The target is EKC/KEOPS complex subunit cgi121 from Schizosaccharomyces pombe.

Target sequence: MILPLFPETQVHVFVYENVSNCAAIHEQLISQNPIYDYAFLDAATILYKKQVYSAIIRALEDRRDEQMKTKTIHSEVILSLSPKTEISSAFRQFSMTKKSKNIVVVKIDSKLTEEEEFERLDKLVEGNRVEFSDEELQKLIDFKVLKKNYKLDPSTLENPLASILSSIALRGYS

Starting nanobody, numbered sequentially along the chain: QVQLVESGGGLVQAGGSLRLSCAASGRTFKSYAMAWFRRAPGKEREFVAAITWRGGSTFYTDSVKGRFTISRDHAKNTVSLQMNSLRPEDTAVYYCAAEPGYALFDTASEYDYWGQGTRVTVSA

Folding the sequences together gives this model.
């Protein structure tokens, strides 16, 4: 997908359910294996497509403006999901862990078509690809985790999207 | 809820300039992407310009690049469209739109909040 604000930047987003090898993937990420150069997110933390795209847009803006806080654009996407500026908290809250069951995978600066990128990623992830859609994400979300990560209360649970996107947009900008 | 009110439309000669303003009321305006769309007589709404929630990124349709400038003022909760070198083809009703930070800024169906519009007429 090409984002209108960043026409030179190709982005792909994949969703996998029932992933059996998150521990192995996690080990490769710790080892900084370049084949695993993606953002691996825990799907239990993602309710909306707009949540992911807003984090991607913020990460790309910060890269353009030389304001990145992390070493890679993919780690910057993980930070950008967080309402707080602390890098370790963002990774703890949003990154895939060894115990994750469903994941969202983001590739930025792809030189490949979606199908070609999927073929590479599918060799790395042992799970079932599902559509990147609000319908599928809603099946995979953990609302207790979502509420904790974004400090949602009963008044914001009726329309959590606006509160979540505001948290992403306003992080570090007060 | 966000309410949007456009102003600054009017009649202008080709080659002239106008500045449109969109005043927003309601909750936090800083977290919304803002856009201008226009509808010429007998046509569908078309994208003109967008600006991100922090005001650091702008995007324009090709026909207005270099002539139009979108900007926002967080303190006044306004977004503006400076329109220079106006052409008769720019004649339209101009609408302000808002949506929480989303990547597809040029798609009208992605915006939930709309103003009522302000008319711009560019005479030959």
């Amino acid at each position: 997908m090409i984002l209108p604000l960043f026409p030179e930047t190709q982005v792909h987003v994949f969703v996998y359910e029932n992933v059996s090898n998150c521990a192995a993937i996690h080990e490769q990420l710790i080892s900084q294996n370049p084949i695993y150069d993606y953002a691996f997110l825990d799907a239990a933390t993602i309710l909306y497509k707009k949540q992911v795209y807003s984090a991607i847009i913020r990460a790309l803006e910060d890269r353009r403006d030389e304001q990145m806080k992390t070493k890679t654009i993919h780690s910057e996407v993980i930070l950008s999901l967080s309402p707080k500026t602390e890098i370790s908290s963002a990774f703890r809250q949003f990154s895939m862990t060894k115990k994750s069951k469903n994941i969202v995978v983001v590739k930025i600066d792809s030189k490949l078509t979606e199908e070609e990128e999927f073929e590479r990623l599918d060799k790395l992830v042992e799970g079932n690809r599902v559509e990147f859609s609000d319908e599928e994400l809603q099946k995979l979300i953990d609302f207790k985790v979502l509420k904790k990560n974004y400090k949602l209360d009963p008044s914001t649970l009726e329309n959590p999207l606006a509160s979540i996107l505001s948290s992403i947009a306003l992080r570090g900008y007060s | 809820q966000v309410q949007l009110v456009e102003s600054g439309g009017g009649l202008v000669q080709a080659g002239g300039s106008l500045r449109l303003s969109c005043a927003a009321s309601g909750r936090t305006f800083k977290s919304y992407a803002m856009a201008w769309f226009r509808r010429a007589p007998g046509k569908e709404r078309e994208f003109v310009a967008a600006i991100t929630w922090r005001g650091g990124s702008t995007f324009y349709t090709d026909s207005v690049k270099g002539r139009f400038t979108i900007s926002r003022d967080h303190a006044k909760n306004t977004v503006s469209l400076q329109m220079n070198s106006l052409r008769p083809e720019d004649t339209a009703v101009y609408y302000c739109a808002a949506e929480p930070g989303y990547a597809l800024f040029d798609t009208a169906s992605e915006y939930d909040y709309w103003g009522q519009g302000t008319r711009v007429t560019v005479s030959a």

Every structure and binding effect described here is predicted by computation, not measured.

What happens on changing the binder's leucine 104 to isoleucine, in CDR3, where it grazes target Pro4? The predicted effect is negative, and the starting design remains the current lead. The mutant has no reliable pose, so contacts cannot explain the loss.

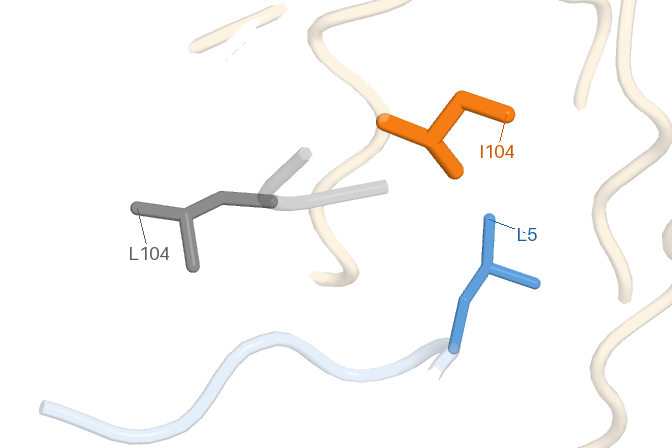
Leucine 104 to isoleucine near target Leu5, with the old binder overlaid on the new pose (old side chain gray, new orange, target blue). Only one of the repeated predictions is pictured each time, with dashes for its possible hydrogen bonds; the text follows the consensus of the predictions, so the two can differ.

In CDR1, binder Ser31 hydrogen-bonds to target Ser166 and packs against it and Leu170. What does serine 31 to glycine do? It is predicted to improve binding and is carried forward. Glycine only brushes target Ser166, Ala169 and Leu170. Binder Trp53 loses its contacts with target Ala169, while binder Glu110 gains a backbone hydrogen bond to target Lys50. Removing the side chain may let the nanobody settle more comfortably against the helix.

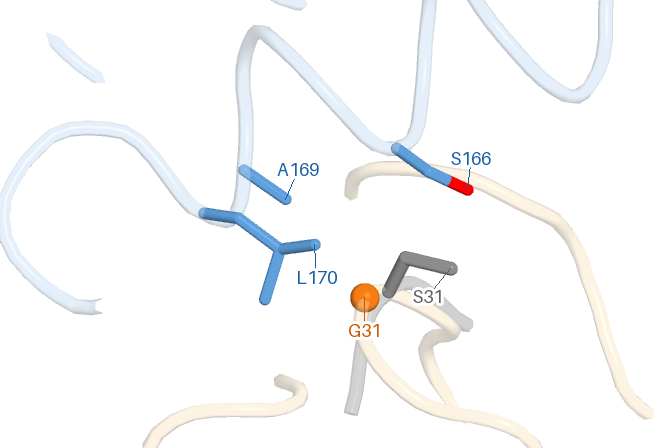
Serine 31 to glycine, with target Ser166, Ala169 and Leu170.

How do alanine 50 to threonine, threonine 52 to serine and glycine 101 to alanine fare together? Binder Ala50 has no steady contact, Thr52 skims target Leu5 and Glu61, and Gly101 skims target Leu165, Ser166 and Ala169. This mutant is predicted to bind worse and is dropped. Its pose is uncertain. A methyl group at 101 might crowd the helix, but that edit is not isolated.

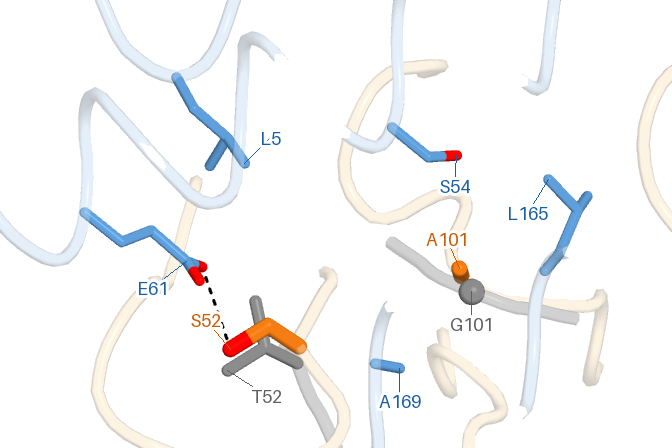
Glycine 101 to alanine and threonine 52 to serine, with target Leu5, Glu61, Leu165 and Ala169.

What about phenylalanine 59 to tryptophan, leucine 104 to threonine and glutamate 110 to tyrosine? Binder Phe59 rests on target Pro4 and Leu5, Leu104 rests on target Tyr53 and Ile57, and Glu110 salt-bridges target Lys50. The set is predicted to be neutral and is not kept. Trp59 retains the packing and hydrogen-bonds to the target's Pro4 backbone, Thr104 makes only glancing contacts, and Tyr110 meets target Tyr53. New aromatic contacts may offset the lost leucine packing and salt bridge.

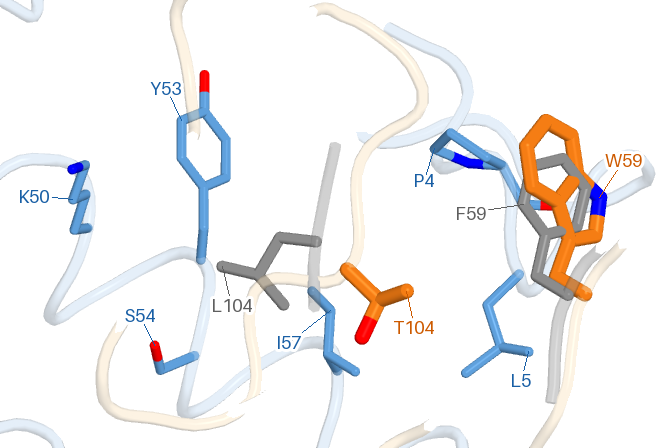
Leucine 104 to threonine and phenylalanine 59 to tryptophan, with target Pro4, Leu5, Tyr53 and Ile57.

In CDR2, binder Ser57 lies against target Leu5 and hydrogen-bonds to target Glu61 and Arg64. What if serine 57 to aspartate accompanies alanine 50 to threonine and threonine 52 to serine, at positions with little contact? The combination is predicted to be strongly deleterious, so the current lead stands. No dependable pose emerges, but the new carboxylate may be repelled by target Glu61.

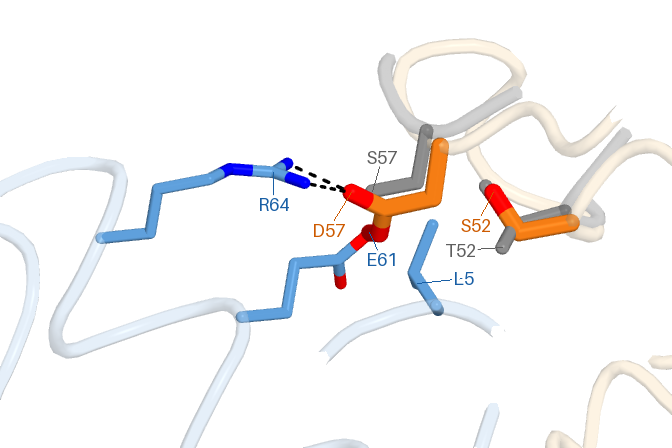
Serine 57 to aspartate and threonine 52 to serine, with target Leu5, Glu61 and Arg64.

What follows from arginine 54 to serine, threonine 58 to leucine and phenylalanine 105 to methionine? Binder Arg54 salt-bridges target Glu61 and Asp62 and hydrogen-bonds to Tyr173, close to the target's like-charged Arg58. Binder Thr58 grazes target Leu5, and Phe105 packs against target Met1 and Tyr53. These edits are predicted to be harmless but are not adopted. Binder Ser54 still packs against target Tyr173, Leu58 stays peripheral, and Met105 shifts to target Pro4. Relief of charge repulsion may balance the lost salt bridges.

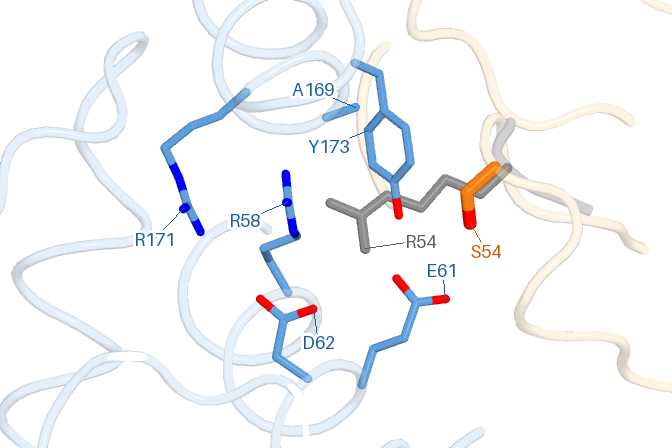
Arginine 54 to serine, with target Arg58, Glu61, Asp62 and Tyr173.

How does serine 57 to asparagine do alongside alanine 50 to threonine and threonine 52 to serine? Of these binder residues, only Ser57 is well engaged, with target Leu5, Glu61 and Arg64. The predicted effect is positive, making this the current lead. Asn57 packs against target Leu5 and Phe6 and keeps the hydrogen bond to Arg64, while binder Thr50 and Ser52 touch only lightly. Binder Tyr102 and Phe105 gain packing against target Glu61 and Leu3, respectively. Only residue 57 distinguishes this from the aspartate mutant, suggesting that negative charge was the problem there.

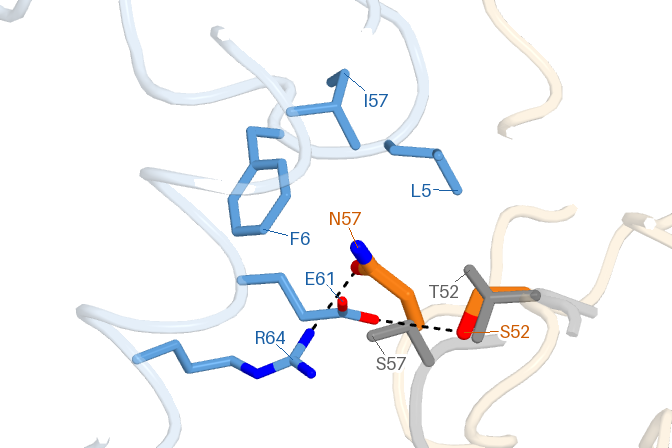
Serine 57 to asparagine and threonine 52 to serine, with target Leu5, Phe6, Glu61 and Arg64.

The backbone of binder Gly56 hydrogen-bonds to target Arg64. What is the effect of glycine 56 to glutamate? It is predicted to impair binding severely and is discarded. The mutant cannot be placed with confidence. Glutamate may be too long here, or repelled by the target's acidic residues around Arg64.

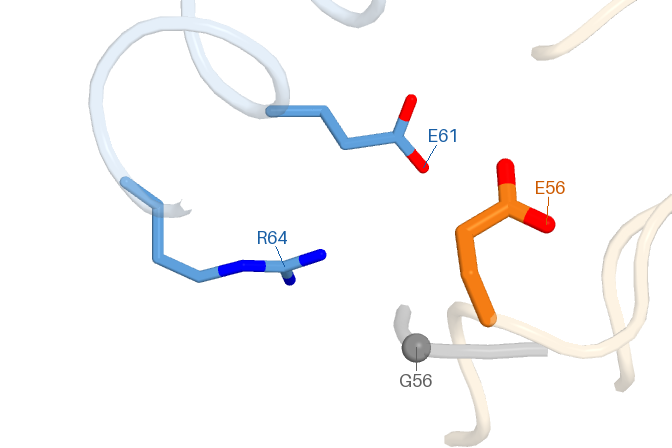
Glycine 56 to glutamate, with target Glu61 and Arg64.

What comes of glycine 31 to histidine, where the binder just brushes target Ser166, Ala169 and Leu170? The edit is predicted to be harmful, so glycine stays. Histidine hydrogen-bonds to Ser166 and packs against it and Leu170, but binder Arg54 loses its salt bridge to target Asp62. As with serine, a side chain here may add local contacts at the expense of the overall fit.

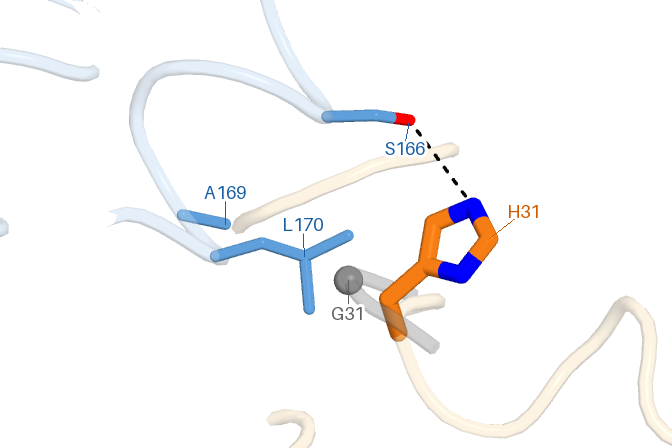
Glycine 31 to histidine, with target Ser166, Ala169 and Leu170.

What if glycine 56 to serine, asparagine 57 to serine and aspartate 106 to asparagine are combined? Binder Gly56 and Asn57 hydrogen-bond to target Arg64, Asn57 also rests on target Leu5 and Phe6, and Asp106 has no steady partner. The mutant is predicted to bind far better and becomes the current lead. Both serines hydrogen-bond to target Glu61 and Arg64, and Asn106 packs against target Pro4, though binder Glu110 loses its salt bridge to target Lys50. Small hydroxyl groups probably suit this charged helix, and losing a negative charge at 106 may help, but the contributions cannot be separated.

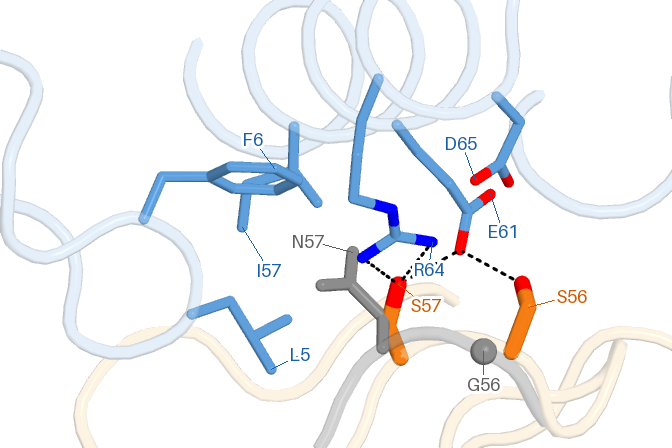
Asparagine 57 to serine and glycine 56 to serine, with target Leu5, Phe6, Glu61 and Arg64.

Binder Phe105 sits against target Met1, Leu3 and Tyr53. How does phenylalanine 105 to tyrosine fare? The predicted effect is neutral, and phenylalanine is retained. Tyrosine keeps only the Met1 contact, but gains elsewhere, such as binder Tyr102 against target Leu5, may compensate.

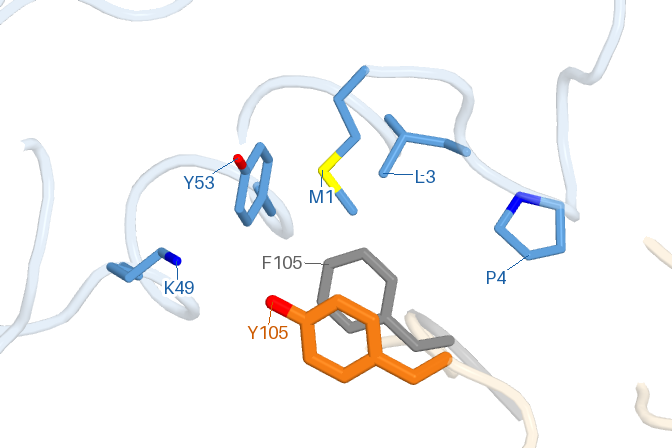
Phenylalanine 105 to tyrosine, with target Met1, Leu3 and Tyr53.

What does serine 109 to aspartate do, at a binder position with no steady target contact? It is predicted to be neutral, leaving the current lead unchanged. Binder Arg54 loses a salt bridge to target Asp65, but the aspartate itself stays clear of the target, which probably explains the tolerance.

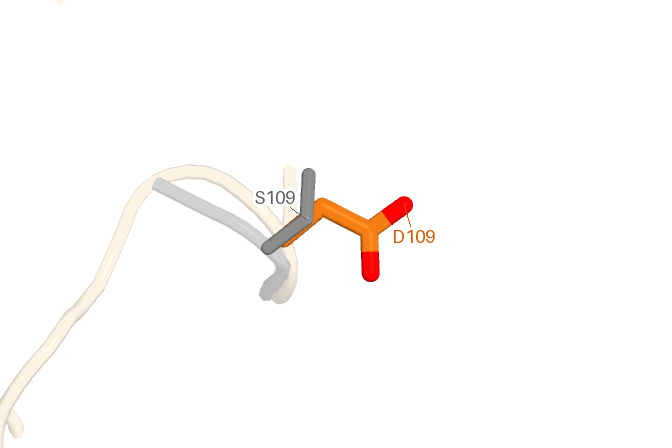
Serine 109 to aspartate, with no target residue near enough to draw.

What results from threonine 50 to valine, serine 56 to glycine and asparagine 106 to aspartate? Binder Thr50 grazes target Leu5, Ser56 hydrogen-bonds to target Glu61 and Arg64, and Asn106 packs against target Pro4. The predicted effect is strongly negative, and the edits are rejected. Of those contacts, only the backbone bond to Arg64 survives. This supports a role for Ser56, Asn106 or both, although the valine could share the blame.

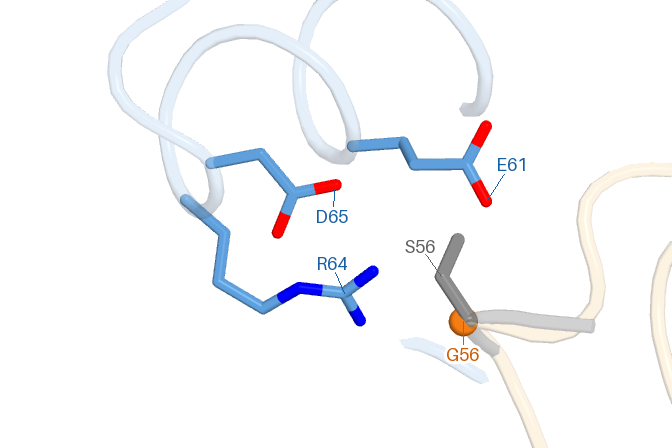
Serine 56 to glycine, with target Glu61, Arg64 and Asp65.

How about arginine 27 to phenylalanine, tyrosine 32 to phenylalanine and leucine 104 to isoleucine? Binder Arg27 has no steady contact, Tyr32 skims target Ala162 and Ser166, and Leu104 packs against target Lys50 and Tyr53. Together they are predicted to impair binding and are set aside. Neither phenylalanine engages the target. Ile104 adds contact with target Ile57, but binder Arg54, Pro100 and Phe105 each lose some packing. Those losses may outweigh the gains, though no single edit can be blamed.

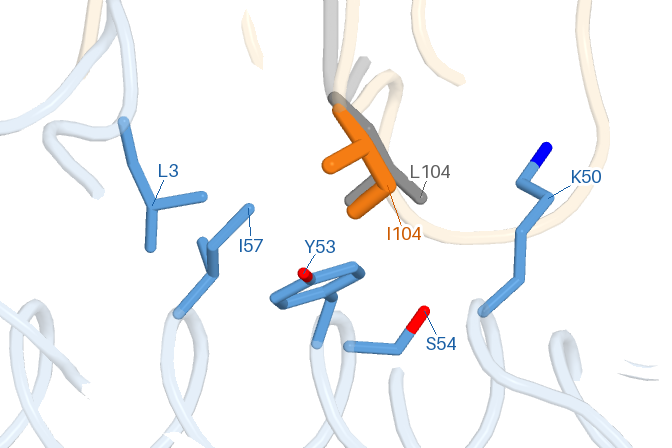
Leucine 104 to isoleucine, with target Lys50, Tyr53 and Ile57.

The best design overall carries serine 31 to glycine, alanine 50 to threonine, threonine 52 to serine, glycine 56 to serine and aspartate 106 to asparagine. It has a confidently modelled interface and is predicted to bind far better than the starting nanobody.

Final sequence: QVQLVESGGGLVQAGGSLRLSCAASGRTFKGYAMAWFRRAPGKEREFVATISWRGSSTFYTDSVKGRFTISRDHAKNTVSLQMNSLRPEDTAVYYCAAEPGYALFNTASEYDYWGQGTRVTVSA

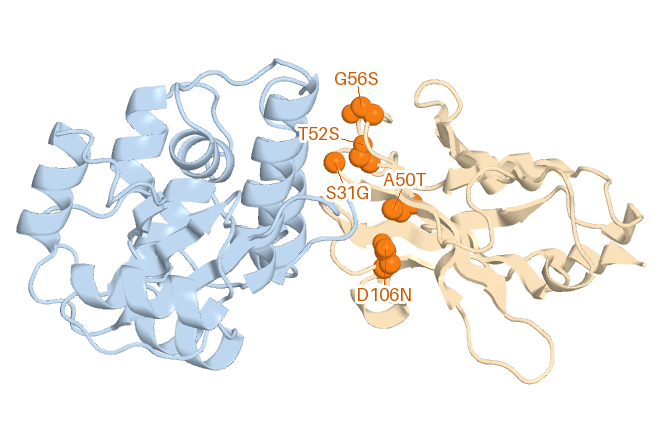
The final complex, with the target pale blue, the binder pale orange and side chains that differ from the start as orange spheres.

Against this target, the predictions favor a polar CDR2 facing the charged helix. Binder serines at 56 and 57 hydrogen-bond to target Glu61 and Arg64, while binder Arg54 salt-bridges target Glu61, Asp62 and Asp65, although one combined mutant tolerates its loss.

Around that patch, they favor hydrophobic and aromatic packing. Binder Tyr102 lies along the target helix from Ser54 to Glu61, with binder Leu104 against target Lys50 and Tyr53, and Phe105 against target Met1, Leu3 and Tyr53. Binder Phe59 and an uncharged Asn106 meet target Pro4. Binder Lys30, Trp53 and Pro100 cover the target helix from Ala162 to Leu170, beside which glycine does best at binder position 31.

The predictions disfavor acidic residues at binder positions 56 and 57, bulk at 31 and isoleucine at 104, and they do not reliably reward an added local contact when others are lost elsewhere.